# Changing a nanobody against a phage tail fiber assembly protein

Target, a phage tail fiber assembly protein: MKDAEAEKLFRIREAEGTKNSLMQVAGEHIAPLQDAADLEIATEEETSLLEAWKKYRVLLNRVDTSTAPDIEWPIIPAL

Starting nanobody (VHH): QVQLVESGGGLVQPGGSLRLSCAASGFPIEKSFMYWVRQAPGKGPEWLSHMYAYSDYAKYTDSVKGRFTISRDNAKNTLYLQMNSLKPDDTAVYYCVALALEGPPGIYWGQGTQVTVSS

Modelled complex:
């Protein structure tokens, strides 16, 4: 495999690993907030944060890693 | 364990400069998304700038673009924010934030450093 092809594949694999890790982080933040919402005990702050993390995860899922390294990653919620 | 420690804040006159440092331990910042966030009194947090994992690519919010520069030194595992042309509106607690992809993946915040811009 030529050096240029190996570099491209490496960047794609790196981006795939990054996306998987970010999806895991997003899921870990969403789960307890979703539980609070499902039980109808979420505070206003928890509801807003749940919406922000879900929006983040939607945008993240749409990231096309085949365009590595030219990827625009979504920004995590500030809280 | 993971730790982020900010330093370099202080009192400065309008038009002045400060350089903030964020020393990280327990994870490699090279493999992390690194952010600067500030929170002024009575306001919500504002994302200012960040660098992608595995990249020197940096982004800035419009309010600081051209005045602030984010950088990192992977050998020292330290993130920096060079702040020039400071204005009273820049007064806030400044936080270093890491989205770590290795070690325990997660989001980690420093304790913050106060920056006060006053004539």
């Amino acid at each position: 495999m030529k050096d240029a092809e190996a570099e491209k594949l490496f960047r794609i694999r790196e981006a795939e690993g990054t996306k998987n890790s970010l999806m895991q982080v997003a899921g870990e933040h969403i789960a307890p907030l979703q539980d609070a919402a499902d039980l109808e005990i979420a505070t206003e702050e928890e509801t807003s944060l749940l919406e922000a993390w879900k929006k983040y995860r939607v945008l993240l899922n749409r990231v096309d890693t085949s365009t590595a390294p030219d990827i625009e990653w979504p920004i995590i919620p500030a809280l | 364990q993971v730790q982020l420690v900010e330093s370099g804040g202080g009192l400065v006159q309008p038009g002045g400069s400060l350089r903030l440092s964020c020393a990280a331990s327990g994870f490699p910042i090279e493999k992390s998304f690194m952010y600067w966030v500030r929170q002024a009194p009575g306001k919500g947090p504002e994302w200012l700038s960040h660098m992608y994992a595995y990249s020197d690519y940096a982004k800035y919010t419009d309010s600081v673009k051209g005045r602030f520069t984010i950088s990192r030194d992977n050998a020292k595992n330290t993130l920096y924010l060079q702040m020039n042309s400071l204005k009273p509106d820049d007064t806030a607690v400044y936080y270093c934030v890491a989205l770590a992809l290795e070690g325990p993946p997660g989001i980690y915040w420093g304790q913050g450093t106060q920056v006060t811009v006053s004539s």

The site has two parts: a helical surface including target residues E14, T18, L22, V25, H29 and W53, and a loop running from I71 to L79. The nanobody meets it with all three CDRs and several framework residues. Numbering is sequential along each chain, not by an antibody scheme.

All structures and outcomes here are model predictions, untested by experiment. Each trial changes the best design so far, called the template.

## Y52→D

Scoring of Y52→D places its predicted binding far above the starting design's. In CDR2, Y52 lies against target W73 and hydrogen-bonds to its backbone. Aspartate keeps the contact without the bond, so a short side chain may simply fit better here. This variant becomes the template.

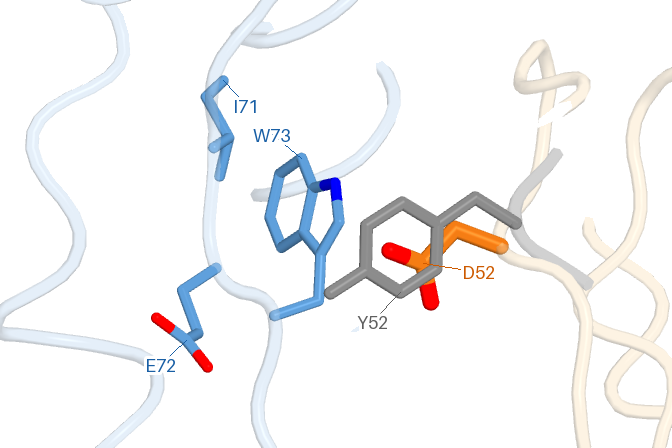
Y52→D beside target I71, E72 and W73, with the old side chain gray, the new one orange and target residues blue. In every panel, a dashed line is a polar contact in that particular model; the text follows the consensus of the predictions, so the two can differ.

## Y35→R + D52→Y + P105→N

In the Y35→R + D52→Y + P105→N variant, predicted recognition of the target is far poorer. In the template, Y35 in CDR1 rests on target I76, and P105 in CDR3 grazes V25. The variant has no reliable pose. It undoes the gain at 52 and brings a charge to a hydrophobic contact, but the effects cannot be separated.

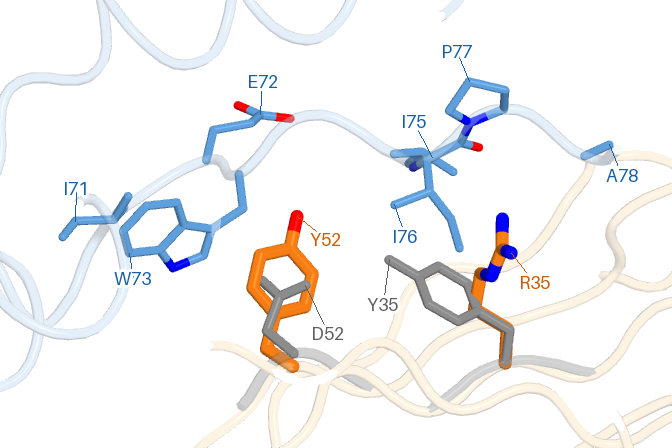
Y35→R and D52→Y, laid onto the template's pose, near target W73 and I76.

## F33→L + D52→Q + L101→V

If you make F33→L + D52→Q + L101→V, expected binding falls sharply. F33 in CDR1 spans target T18, L22 and W73, while L101 in CDR3 covers T18 and L22. Shrinking both could loosen that shared patch, though glutamine at 52 may also contribute, and the model cannot place the variant confidently.

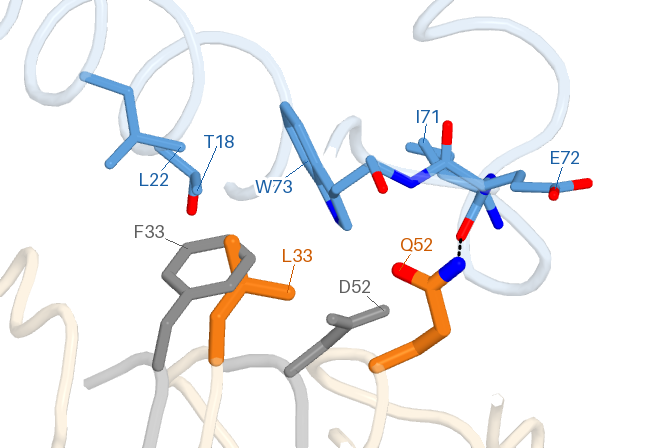
F33→L and D52→Q near target T18, L22 and W73.

## Y54→V

Y54→V scores below the template in predicted binding. In CDR2, Y54 leans on target E14, whereas valine only brushes it. The short, branched side chain probably lacks the reach.

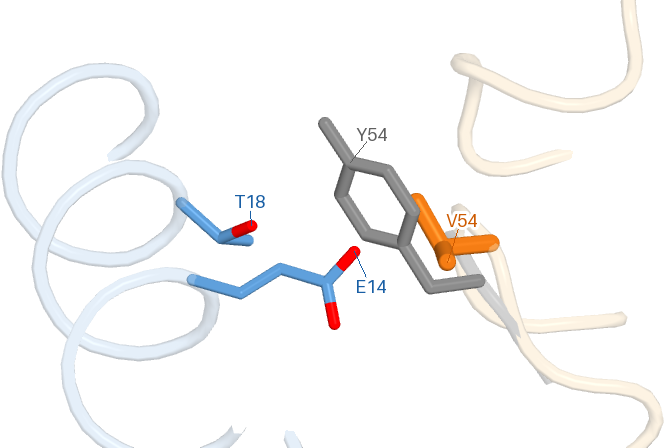
Y54→V beside target E14 and T18.

## D52→E

With D52→E, modelled recognition is much poorer. Glutamate keeps both the charge and the contact with target W73, so the contacts do not explain the drop. One extra methylene may be more than this position comfortably holds.

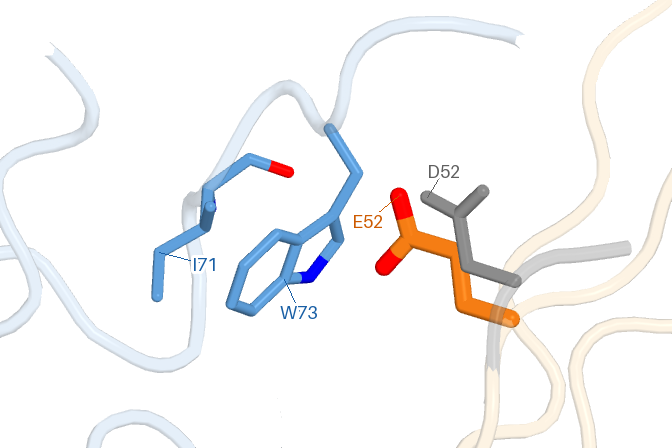
D52→E beside target I71 and W73.

## F33→S

Make F33→S, and predicted binding goes down steeply. No dependable pose remains. A small, polar serine presumably cannot replace the ring that bridges T18 and L22 on the target's helix and W73 on its loop.

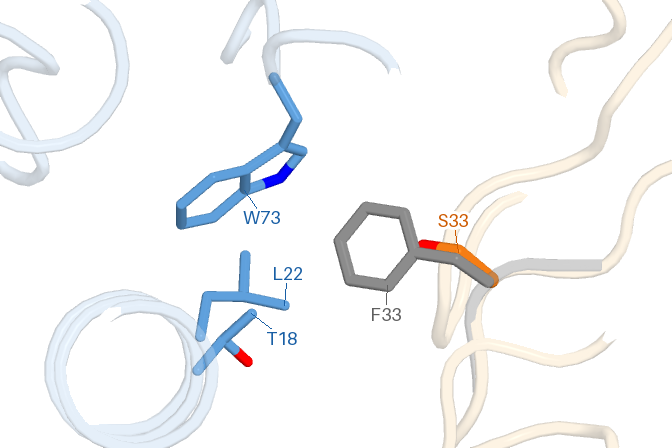
F33→S, laid onto the template's pose, near target T18, L22 and W73.

## D52→F

Scoring of D52→F puts predicted binding far below the template's. Where aspartate sits against target W73, phenylalanine yields no convincing complex. An aromatic ring might seem a natural partner for tryptophan, but like tyrosine and glutamate it is larger than aspartate, again suggesting a preference for a short side chain.

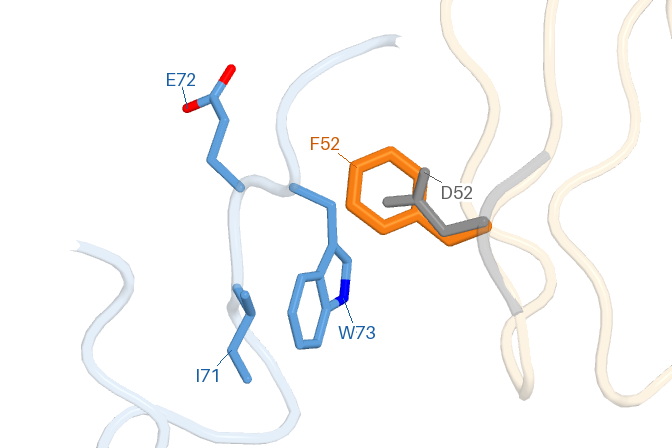
D52→F, laid onto the template's pose, near target I71, E72 and W73.

## Y54→N

In the Y54→N variant, predicted recognition is intact. Asparagine maintains the contact with target E14 that valine nearly loses, suggesting that this contact matters more than having a ring. With no clear gain, the template keeps Y54.

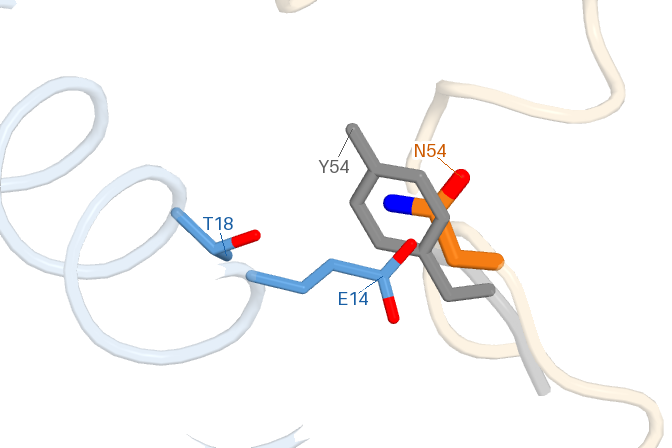
Y54→N beside target E14 and T18.

## Y35→Q

If you make Y35→Q, expected binding drops a long way. Tyrosine offers a broad face to target I76, and with glutamine the model finds no trustworthy pose. A flexible, polar side chain is probably poor cover for isoleucine.

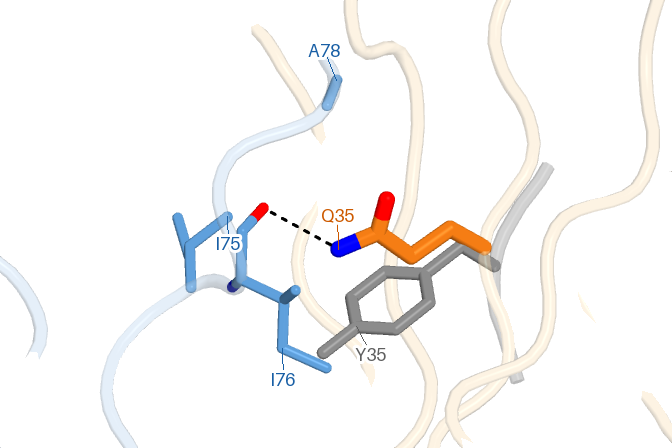
Y35→Q near target I75, I76 and A78.

## L101→H

L101→H ranks below the template in predicted binding. Leucine touches target T18 and L22, while histidine touches T18 and S21. Giving up a leucine-to-leucine contact is the likely cost.

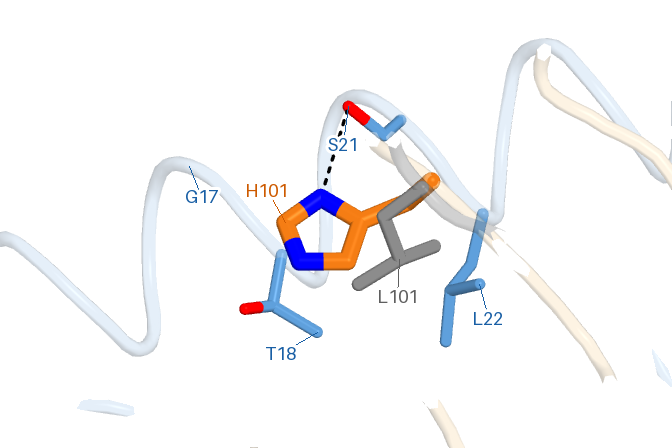
L101→H beside target T18, S21 and L22.

## F33→I + L101→F + P105→M

For F33→I + L101→F + P105→M, computed recognition is far poorer. The template's contacts with target T18, L22 and W73 give way to an uncertain pose. All three new residues are hydrophobic, so shape appears to matter too, although no single change can be blamed.

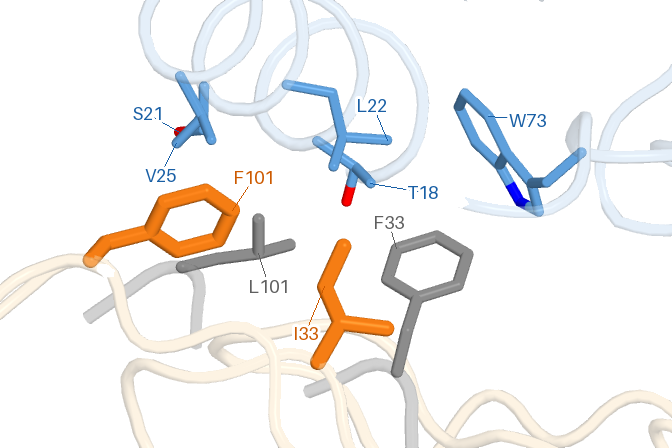
L101→F and F33→I near target T18, L22 and W73.

## I29→V + E30→D + Y54→F

Make I29→V + E30→D + Y54→F, and predicted binding goes up. CDR1 positions 29 and 30 have no lasting target contact before or after, and phenylalanine rests on target E14 as tyrosine does. The contacts do not explain the gain or say which change supplies it. All three enter the template.

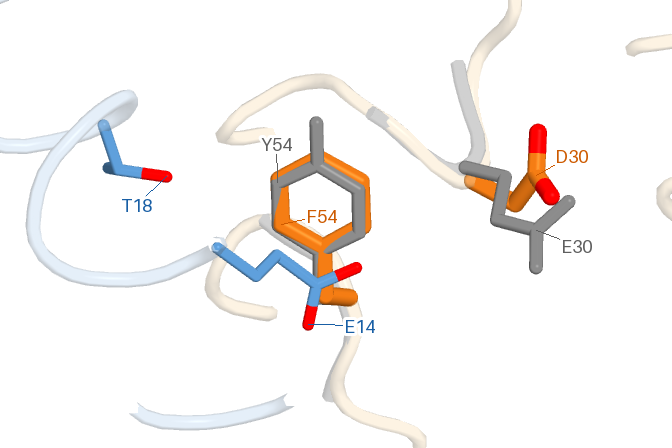
Y54→F and E30→D, shown with target E14 and T18.

## G106→D

Scoring of G106→D places predicted binding above the template's. In CDR3, glycine only skims target V25, whereas aspartate hydrogen-bonds to H29. Meanwhile, binder I107 loses its contact with H29, and framework W109 gains one with target L79. Either the bond or this repacking could help. D106 is carried forward.

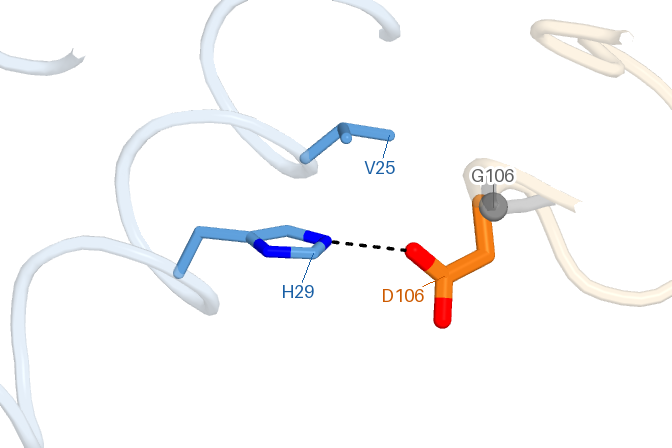
G106→D beside target V25 and H29.

## L101→G

In the L101→G variant, modelled recognition is much poorer, and no reliable pose emerges. Glycine removes the side chain covering target T18 and L22 and may make CDR3 more flexible. Histidine, which still touches the helix, costs less on the earlier template.

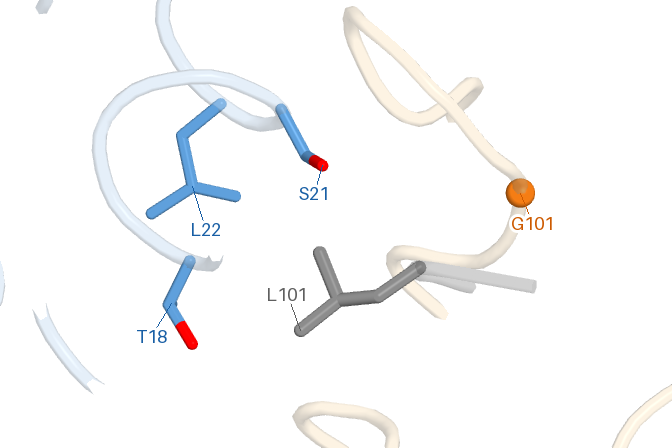
L101→G, laid onto the template's pose, near target T18, S21 and L22.

## D52→E + F54→Y + A58→I

If you make D52→E + F54→Y + A58→I, expected binding goes down. Positions 52 and 54 still touch target W73 and E14, respectively, and CDR2 position 58 makes no steady contact with either side chain. Glutamate is a plausible cause, given its earlier result alone, but this trial does not isolate it.

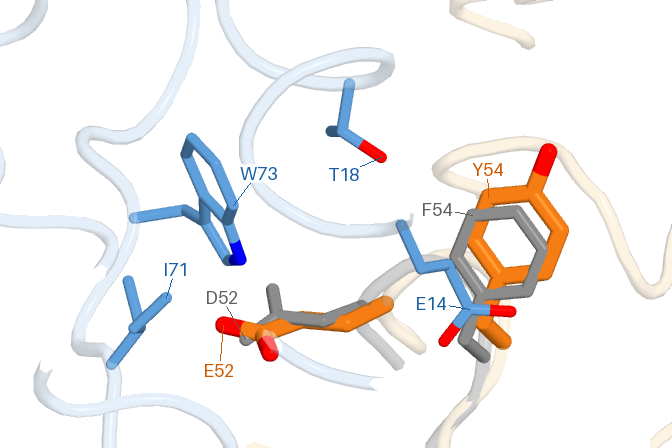
D52→E and F54→Y near target E14 and W73.

## D106→R

D106→R scores about level with the template in predicted binding. Arginine loses the hydrogen bond to target H29 and just reaches V25. Binder P105 gains contacts with target S21 and Q24, while L99 loses target I76 and L101 loses target L22. These shifts may offset one another, and the bond to H29 appears replaceable. The template keeps D106.

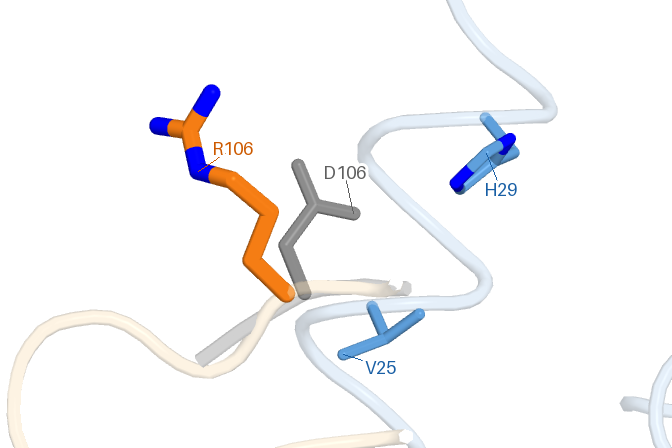
D106→R beside target V25 and H29.

## I107→G

With I107→G, predicted recognition is poorer. Isoleucine in CDR3 nestles against target W53 and I76, whereas glycine makes only glancing contact with I76 and L79. Binder H50 also loses target I75. Removing the side chain probably leaves a hydrophobic gap, and the template is unchanged.

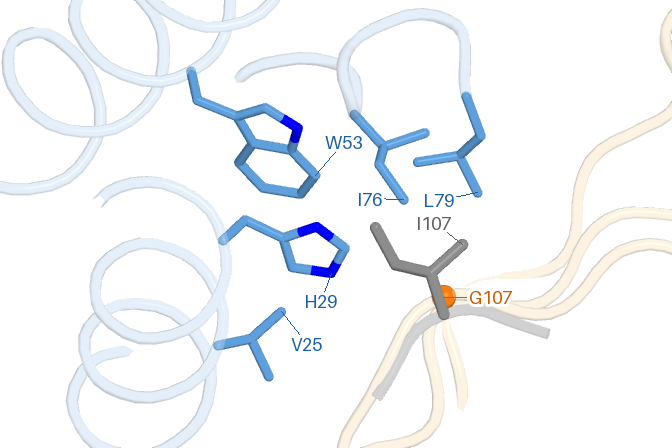
I107→G near target W53, I76 and L79.

## The overall best design

The best design carries I29→V + E30→D + Y52→D + Y54→F + G106→D. Its predicted binding is far better than the starting design's, and its interface is modelled with confidence.

Final sequence: QVQLVESGGGLVQPGGSLRLSCAASGFPVDKSFMYWVRQAPGKGPEWLSHMDAFSDYAKYTDSVKGRFTISRDNAKNTLYLQMNSLKPDDTAVYYCVALALEGPPDIYWGQGTQVTVSS

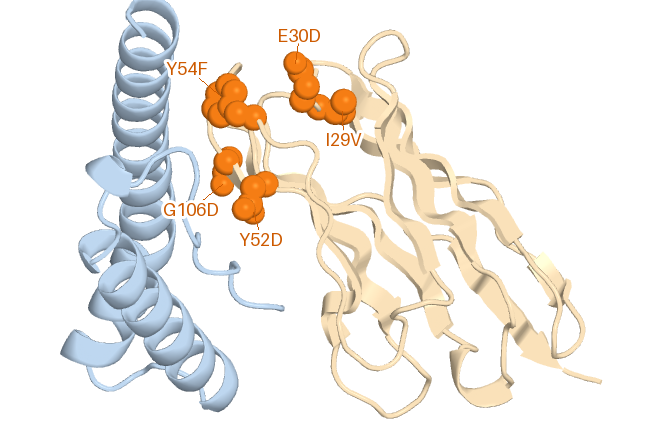
The whole final complex, with the target pale blue, the binder pale orange and side chains that differ from the start as orange spheres.

## What this target wants from a binder

The predictions favor close-fitting hydrophobic side chains at the center of the interface: F33 across target T18, L22 and W73, Y35 on I76, L101 on T18 and L22, and I107 on W53 and I76. Binder P45, W47, H50, L99 and W109 add packing, and K59 forms a salt bridge with target E72, but none of these is varied here.

At binder position 52, beside target W73, the predictions favor short aspartate. Position 54 seems to need contact with target E14, which phenylalanine, tyrosine and asparagine all supply. At 106, aspartate is favored over glycine, and arginine does about as well as aspartate.

The choices to avoid, by these predictions, are longer or aromatic side chains at 52, valine at 54, polar replacements at 33, 35 or 101, and glycine at 101 or 107.